What a Nanobody Needs to Bind a DUF1697 Domain Protein

The target is a DUF1697 domain-containing protein from Bacteria.

Target sequence: MGGNCRGNPFTDEAKSDAAHLLVVFLKGAPDRKKVITLEKAIVGREHIHAKGRQLYIVYPDGIGRSRLTNSLIERKLETDGTARNWNTMLKVAALTA

Starting nanobody, numbered sequentially along the chain: DVQLVESGGGLVNPGGSLRLSCAASGRSISDYNMGWFRQAPGKEREFVVAIVGSFVIDDAVSLEGRFTISRDNAKNTVYLQINSLRPEDTAVYYCASVRLRDDGPYSSVNGWDYWGQGTLVTVSS

The predicted pose of the binder on its target:
């Protein structure tokens, strides 16, 4: 859970639409060029922010129909990852306090 | 529209494992987000885990690695594997679905349109 809540730039979404905010924990930190390539592949209203081995994603139009899929993320970043919902992150942080 | 039927519940000892099934009919599960909820005696129905689009979305309970969702599109069936069962896992387990385009808050019962009637899991104390 390394990067935790402090790396999340989507503070408004964390407060008002946390169900559509994901954190992907990557096996490796993607270089900046790969993150830019992923950003250019986004066809919807999704926003991403990479910090270290964490990728924060907001899905304003929902996750289910989004073309910003796990497989696209893994292909463009050339690394695997595990996604967790923001509310899950908050529950884990509270347990460690 | 889609009809869901859970099975596989029963009485198990603590530390045991159980695999629940949710057989769907009427429509293909490939067109739906699929999820599992549970309701313990005297409690509200609570979210466990779901496949939402291409992601598995879990709650803090699922982070212990004890609850694993999977699906088999050829059998039109979703599964919940529960390992290391504990008495607090005693609940009726419900399968739920919502169309991919109609998704909403996944941790709330209000985000899901179609429900099975549930299957009871009892973990002896």
């Amino acid at each position: 859970m390394g990067g935790n809540c402090r790396g999340n730039p989507f503070t408004d979404e964390a407060k008002s639409d946390a169900a559509h905010l994901l954190v992907v924990f990557l096996k490796g930190a993607p270089d900046r060029k790969k993150v830019i390539t992923l950003e250019k592949a986004i066809v919807g209203r999704e926003h991403i922010h990479a910090k270290g081995r964490q990728l924060y994603i907001v899905y304003p139009d929902g996750i289910g129909r989004s073309r910003l899929t796990n497989s696209l993320i893994e292909r463009k970043l050339e690394t695997d990852g595990t996604a967790r919902n923001w509310n899950t992150m908050l529950k884990v942080a509270a347990l460690t306090a | 529209d889609v009809q869901l039927v859970e099975s596989g519940g029963g009485l198990v000892n603590p530390g045991g494992s159980l695999r629940l099934s949710c057989a769907a009919s009427g429509r293909s599960i490939s067109d739906y987000n699929m999820g599992w909820f549970r309701q313990a005696p005297g409690k509200e129905r609570e979210f466990v885990v779901a496949i939402v689009g291409s992601f598995v979305i879990d709650d803090a309970v699922s982070l212990e690695g004890r609850f694993t969702i999977s699906r088999d599109n050829a059998k039109n069936t979703v599964y919940l594997q529960i390992n290391s069962l504990r008495p607090e896992d005693t609940a009726v387990y419900y399968c739920a679905s919502v169309r991919l385009r109609d998704d909403g808050p996944y941790s709330s019962v209000n985000g899901w349109d179609y429900w099975g009637q549930g299957t009871l899991v009892t973990v002896s104390s």

Every structure and every binding outcome described here is a computer prediction, not a laboratory measurement.

The first mutant is D58L + L100A. In the starting design, the binder's Asp58, in CDR2, forms a salt bridge with the target's Arg84, on a strand. The binder's Leu100, in CDR3, sits against the target's loop residue Gly64. What happens when the charge goes at one site and bulk goes at the other?

Result: the mutant ranks worse, so the starting design remains the current lead. The model finds no reliable placement for either new side chain. Leu58 cannot pair with a charged Arg84, and Ala100 offers less surface; either may contribute, and this test cannot separate them.

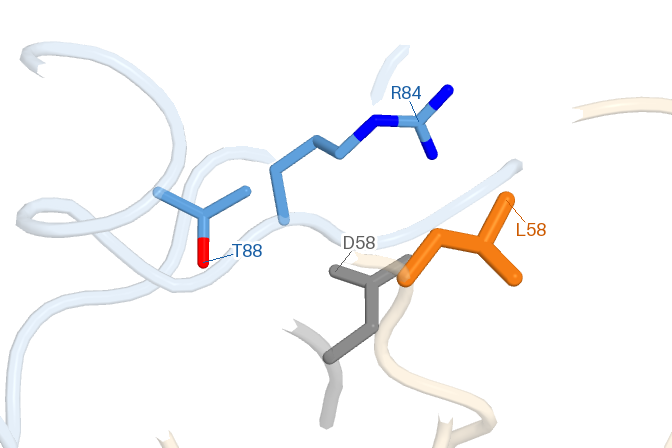
Close-up of D58L, with the old side chain in gray, the new one in orange and the target's Arg84 and Thr88 in blue. Only one of the repeated predictions is pictured each time, with dashes for its possible hydrogen bonds; a bond that most other predictions lack is treated as absent in the text.

The next mutant, L100G + Y106S, changes two CDR3 residues. Leu100 touches the target's Gly64, and the binder's Tyr106 lies against the target's Ile63, in the same loop. Can this part of CDR3 manage with much smaller side chains?

Result: predicted affinity is lower, and the current lead stands. No trustworthy pose emerges. Both mutations strip away contact surface, which probably weakens the hold on the Ile63-Gly64 loop.

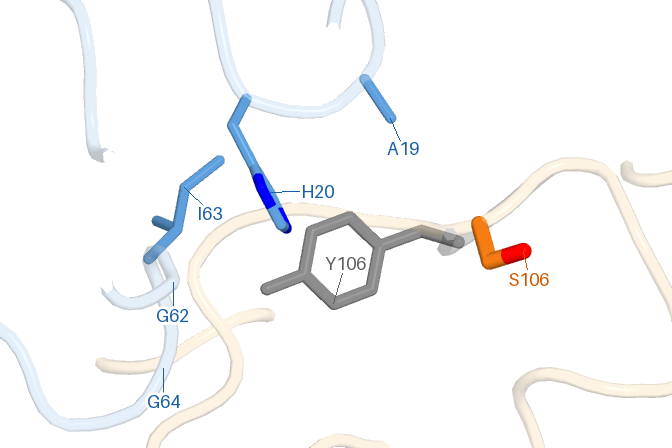
Close-up of Y106S, laid onto the earlier design's pose, with target residues Ala19, His20, Gly62, Ile63 and Gly64.

Now consider F55W + D59Y, both in CDR2. Phe55 of the binder fills a greasy patch made by the target's Leu22, Tyr59, Ile63, Asn70, Ile73 and Ala83. Asp59 forms a salt bridge with Lys91, on a target helix. Does a larger aromatic ring fit, and can Tyr stand in for an acid?

Result: the predicted effect is roughly neutral, and the current lead is kept. Trp55 rests on Leu22, Val24, Asn70 and Ile73 and hydrogen-bonds to Tyr59, while Tyr59 of the binder touches and hydrogen-bonds to Lys91. New contacts plausibly offset the lost ones.

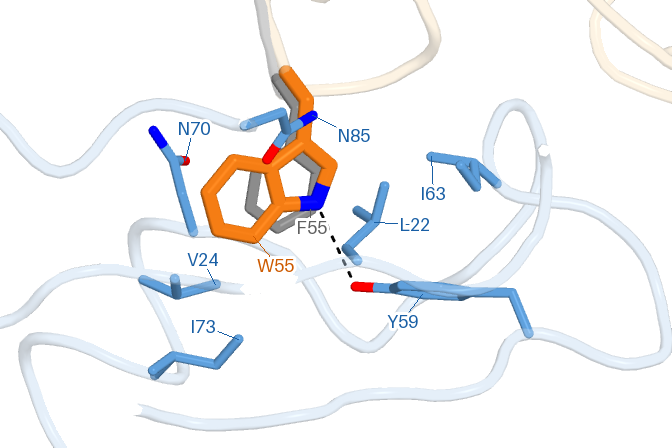
Close-up of F55W, with target residues Leu22, Val24, Tyr59, Ile63, Asn70, Ile73 and Asn85.

D103Y + P105S returns to CDR3. The binder's Asp103 lies against the target's Gly62, and its side chain hydrogen-bonds to the backbone of Ile63 and Gly64. Pro105 only grazes Ala19. Would an aromatic ring serve as well as the small acid?

Result: the mutant is predicted to destabilize the complex, so the current lead does not change. Its pose is too uncertain to read. Tyr is far bulkier than Asp and lacks its charge, so it may not suit this tight, polar spot; the part played by Ser105 is unknown.

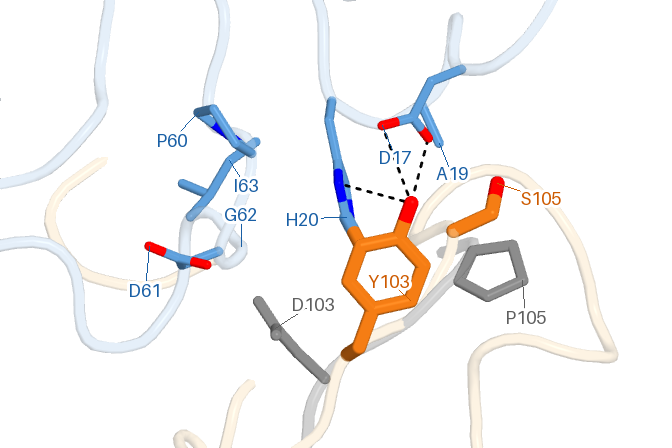
Close-up of D103Y and P105S, with target residues Asp17, Ala19, His20, Pro60, Asp61, Gly62 and Ile63.

In F55V + D59Q, the aromatic ring in the greasy patch becomes a small aliphatic side chain, and the acid facing the target's Lys91 becomes a neutral amide. How much do ring and charge matter here?

Result: predicted affinity is far lower, and the current lead holds. No dependable pose is found. Val fills much less of the patch than Phe, and Gln cannot form a salt bridge, so one or both losses may be to blame.

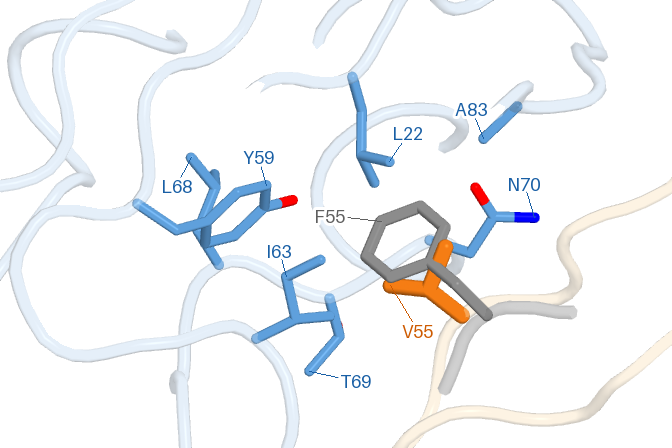
Close-up of F55V, with target residues Leu22, Tyr59, Ile63, Leu68, Thr69, Asn70 and Ala83.

The mutant D58P + R101E again removes the Asp58 salt bridge with the target's Arg84. It also reverses a charge in CDR3, where the binder's Arg101 makes only slight contact with the target's Arg65. Which way does the balance tip?

Result: the mutant ranks better and becomes the current lead, so Pro58 and Glu101 are both carried forward. Glu101 forms a salt bridge with Arg65 and lies against it, the backbone of Pro58 hydrogen-bonds to Thr88, and Leu100 now touches Arg65 too. Replacing like charges with opposite ones is a likely source of the gain, though the two mutations are not tested apart.

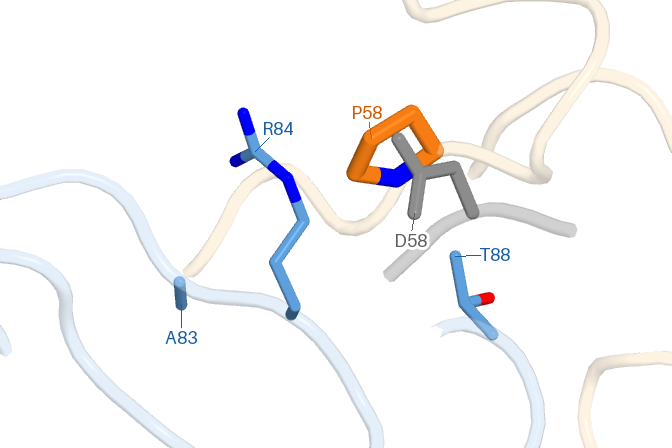
Close-up of D58P, with target residues Ala83, Arg84 and Thr88.

Next comes G53T + D103N. Gly53, in CDR2, lightly brushes the target's Ile63 and Gly64. In the current lead, Asp103 hydrogen-bonds to His20 through both backbone and side chain, besides its contacts with Gly62, Ile63 and Gly64. Is Asn, so similar in shape, an adequate substitute beside a slightly larger residue 53?

Result: the mutant is predicted to diminish binding severely, and the current lead stays. There is no firm pose to examine. Asn lacks the negative charge of Asp and Thr adds bulk near the loop, but the contacts do not show which matters.

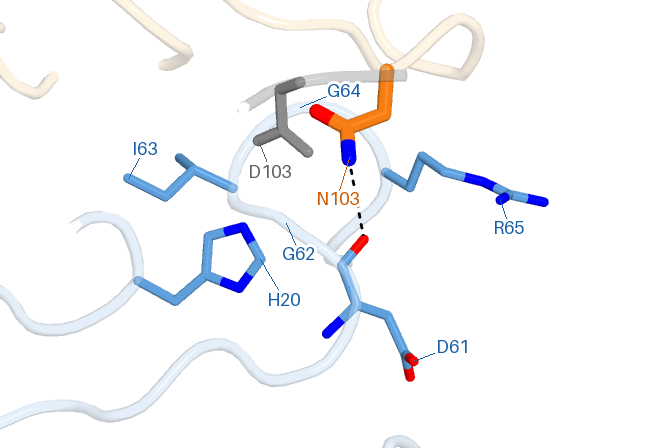
Close-up of D103N, with target residues His20, Asp61, Gly62, Ile63, Gly64 and Arg65.

What does I57T + P58M do to the middle of CDR2? The binder's Ile57 sits against the target's strand residues Leu22 and Asn85, and Pro58 contributes its backbone hydrogen bond to Thr88.

Result: the mutant ranks far worse and the current lead is unchanged. The model commits to no placement. Thr is smaller and more polar than Ile, a plausible handicap beside Leu22, while Met gives up the rigidity of Pro.

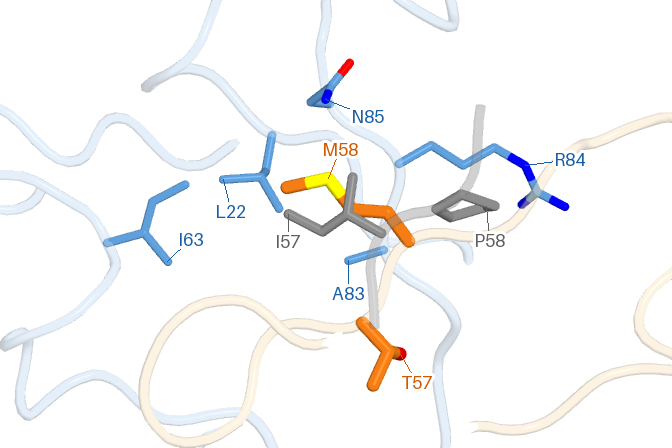
Close-up of I57T and P58M, with target residues Leu22, Ile63, Ala83, Arg84 and Asn85.

S54F + D103G makes one side chain large and removes another. Ser54, in CDR2, touches the target's Thr69, and its side chain hydrogen-bonds to the backbone of Asn70. Asp103 holds the His20 and Gly62-Gly64 region. Could added aromatic surface make up for lost polar contacts?

Result: the predicted effect is strongly negative, so the current lead remains. No confident geometry is available. Neither Phe54 nor Gly103 has a side chain able to hydrogen-bond, which may explain the drop.

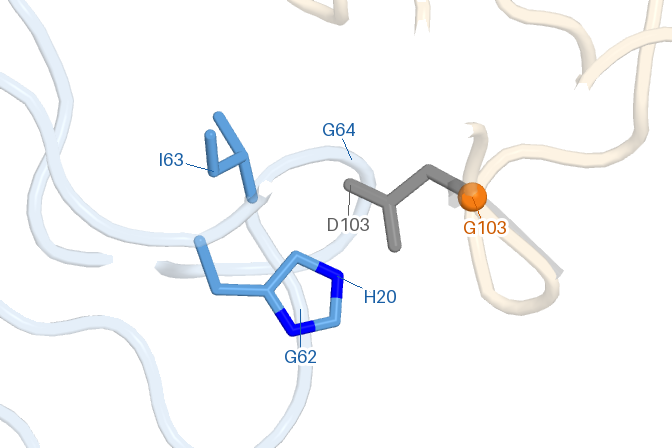
Close-up of D103G, laid onto the earlier design's pose, with target residues His20, Gly62, Ile63 and Gly64.

In G53L + P105E, the smallest CDR2 residue, beside the target's Ile63 and Gly64, becomes a greasy one, and Pro105, which skims Ala19, becomes acidic. Is there room to gain contact?

Result: the mutant is predicted to destabilize the complex badly, leaving the current lead in place. Its pose is unresolved. Leu may be too large where Gly lies so near the loop, though Glu105 could also be at fault.

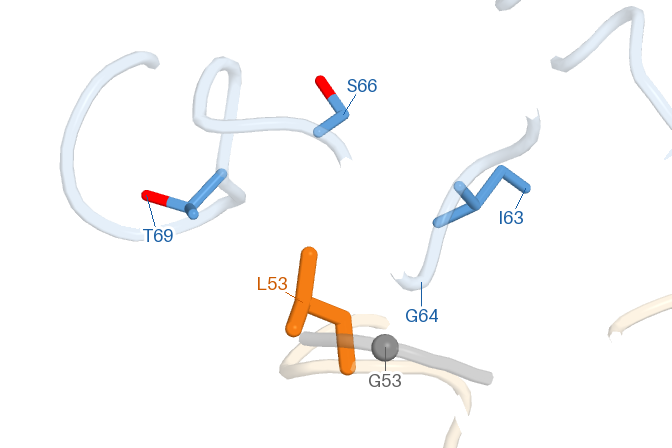
Close-up of G53L, with target residues Ile63, Gly64, Ser66 and Thr69.

G53H + P58Q puts a ring at position 53 and a flexible polar side chain at 58, where Pro's backbone hydrogen-bonds to the target's Thr88. Do polar side chains fare well at these CDR2 sites?

Result: predicted affinity is much lower, and the current lead is retained. The model offers no pose worth interpreting. Bulk at 53 and the loss of Pro's rigidity at 58 are both possible causes.

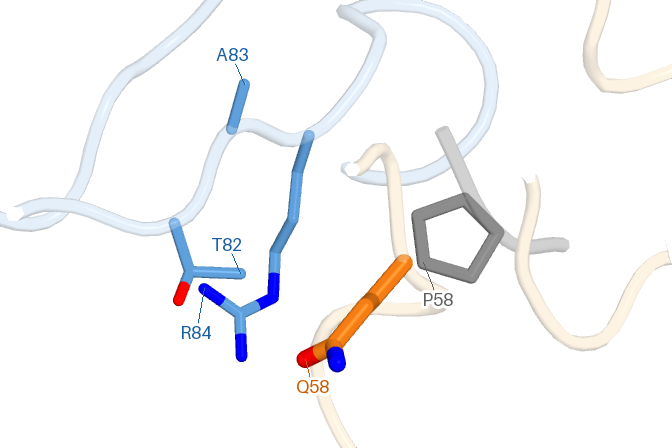
Close-up of P58Q, with target residues Thr82, Ala83 and Arg84.

V52F + V56Y enlarges two CDR2 valines. Val52 rests on the target's Ile63; Val56 makes only passing contact with Ala83. Does more aromatic surface help?

Result: the mutant ranks far below the current lead, which stands. No reliable contacts can be listed. The rings are much larger than Val, so crowding is a reasonable guess.

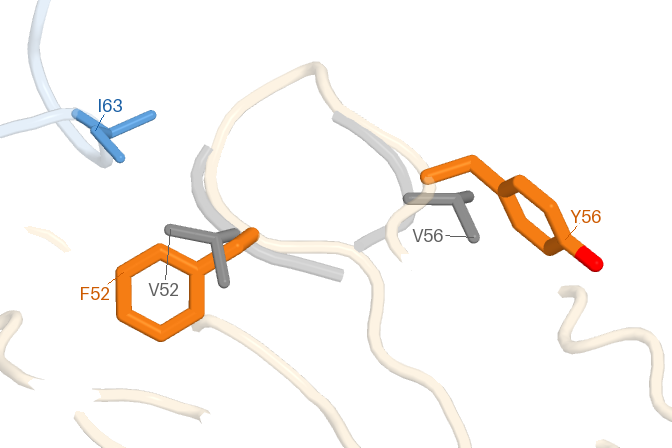
Close-up of V52F and V56Y, with target residue Ile63.

F55V + S107T pairs the smaller greasy side chain at 55 with a conservative change in CDR3, where Ser107 lightly meets the target's helix residue Asn87. What happens to the patch around Leu22 and Ile73?

Result: the mutant is predicted to weaken binding greatly, and the current lead is kept. The pose is again indeterminate. Val's smaller size probably leaves the patch poorly filled, although Thr107 cannot be ruled out.

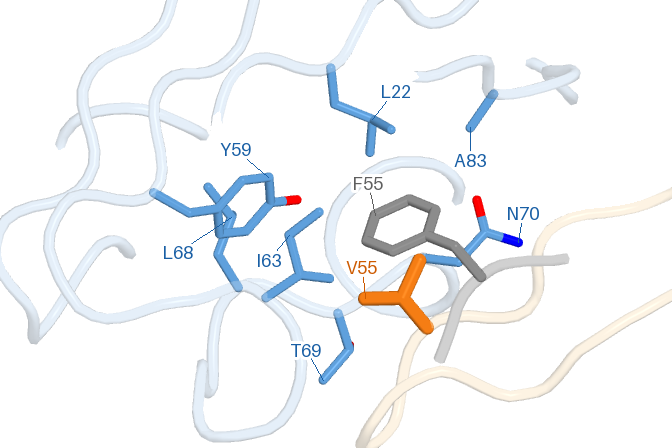
Close-up of F55V, with target residues Leu22, Tyr59, Ile63, Leu68, Thr69, Asn70 and Ala83.

With F55N + S107Q, a polar amide takes the place of Phe55, and a longer one replaces Ser107 near Asn87. Can polarity substitute for the ring?

Result: the predicted effect is heavily negative, so the current lead does not move. No settled pose appears. Asn is both smaller and more polar than Phe, a poor match for greasy neighbors, but Gln107 may share the blame.

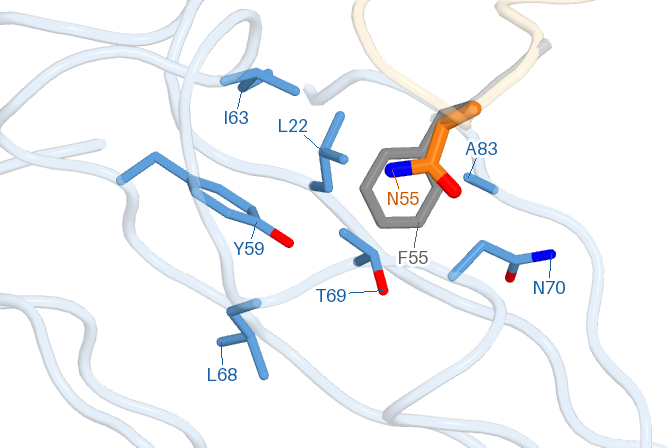
Close-up of F55N, laid onto the earlier design's pose, with target residues Leu22, Tyr59, Ile63, Leu68, Thr69, Asn70 and Ala83.

Y106Q + D113H changes CDR3 twice. Tyr106 lies against the target's Ala19 and Ile63, while Asp113 has no steady contact with the target. Is an amide a fair trade for the ring?

Result: the mutant is predicted to boost binding by a large margin and becomes the current lead, carrying Gln106 and His113 forward. Gln106 hydrogen-bonds to the backbone of Ala19 and to Asn85. Nearby, Asp103 now touches Ile63, Pro105 rests on Ala19 and Ser107 hydrogen-bonds to Asn85. Gln's polar side chain probably suits these partners; His113 still has no steady target contact, but its effect is not isolated.

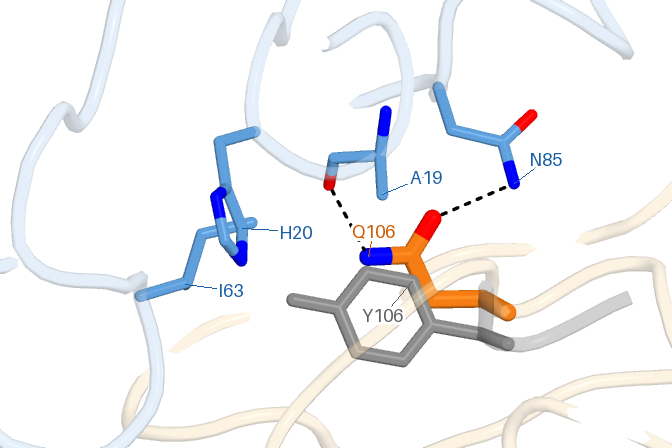
Close-up of Y106Q, with target residues Ala19, His20, Ile63 and Asn85.

V56A + G104H trims the CDR2 residue near the target's Ala83 and enlarges Gly104, a CDR3 residue that brushes Ala19 and His20. Can the loop accept a bulky side chain?

Result: predicted affinity is far lower, and the current lead holds. Ala56 and His104 make only faint contacts. Asp103 loses its backbone hydrogen bond to His20, and Ser107 loses its contacts with Asn87. The larger His104 may disturb its neighbors.

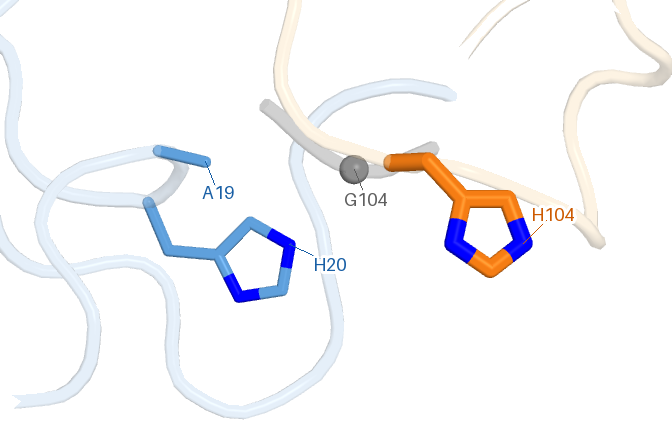
Close-up of G104H, with target residues Ala19 and His20.

V56I + L100Y enlarges both sites. Leu100 lies against the target's Gly64 and Arg65, and Val56 barely reaches Ala83. Does Tyr improve on Leu?

Result: the mutant ranks worse, and the current lead stays. Tyr100 still touches Gly64 and Arg65. Asp31 gains a salt bridge with Arg65, but Asp103 loses its backbone hydrogen bond to His20 and its contact with Gly62, and Ala60 leaves Lys91. These mixed changes do not clearly explain the outcome.

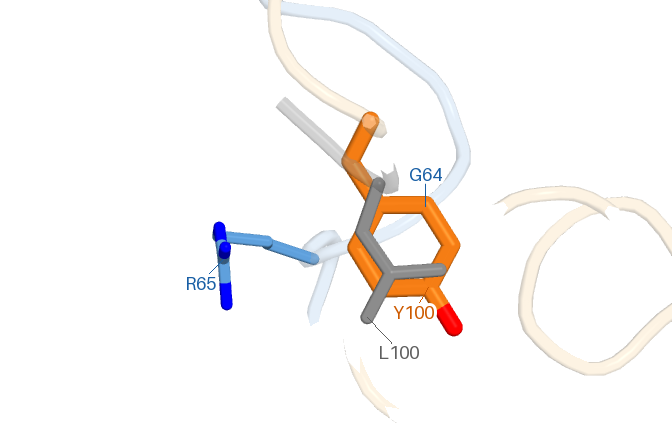
Close-up of L100Y, with target residues Gly64 and Arg65.

P58D + E101R restores the starting residues at both positions, while Gln106 and His113 stay. Pro58 now offers a backbone hydrogen bond to Thr88, and Glu101 a salt bridge with Arg65. Does the older pair work better in this new setting?

Result: the mutant is predicted to destabilize the complex strongly, so the current lead remains. Asp58 regains its salt bridge with Arg84, but Arg101 sits close to the like-charged Arg65, and Ser107 loses its hydrogen bond to Asn85. Charge repulsion at 101 is a likely part of the cause.

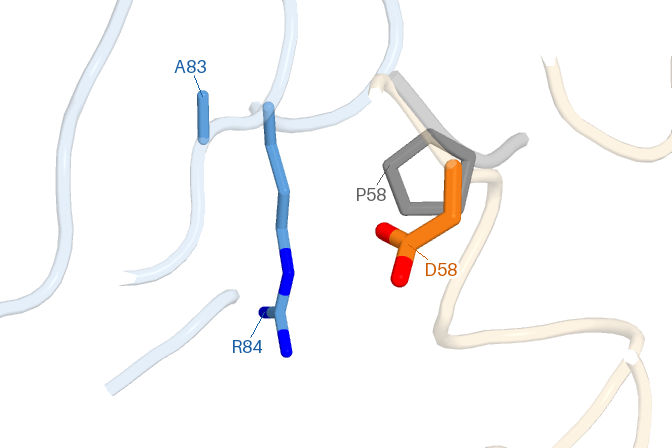
Close-up of P58D, with target residues Ala83 and Arg84.

The best design overall is therefore the starting nanobody with D58P + R101E + Y106Q + D113H, predicted to bind far better than the start.

Final design: DVQLVESGGGLVNPGGSLRLSCAASGRSISDYNMGWFRQAPGKEREFVVAIVGSFVIPDAVSLEGRFTISRDNAKNTVYLQINSLRPEDTAVYYCASVRLEDDGPQSSVNGWHYWGQGTLVTVSS

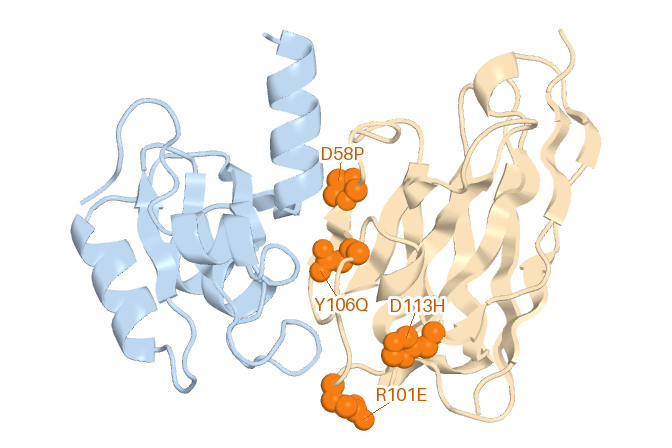
The whole final complex, with the target in pale blue, the binder in pale orange and the side chains that differ from the start shown as orange spheres.

What, then, does this target want from a binder? The predictions favor a large aromatic side chain at 55, in the patch around Leu22, Asn70 and Ile73: Phe serves, Trp holds level alongside D59Y, and mutants with Val or Asn fall far behind. Near it, they favor keeping Ile57 and Ser54, and an acid at 59 facing Lys91, though Tyr is tolerated with Trp55. Position 53 seems best left as Gly, since every mutant with a larger residue there fares much worse.

In CDR3, the predictions favor Glu101 opposite Arg65, Asp103 among His20, Gly62 and Ile63, and Gln106 reaching Ala19 and Asn85. Leu100 outperforms the mutants carrying Ala, Gly or Tyr. Pro58 looks better than Asp, Met or Gln, even though Asp can pair with Arg84. What to avoid is positive charge beside Arg65, shrinkage at 55, and bulk at 53 or 104. Because mutations were always made in pairs, each of these single-position lessons remains a likely reading, not a proven one.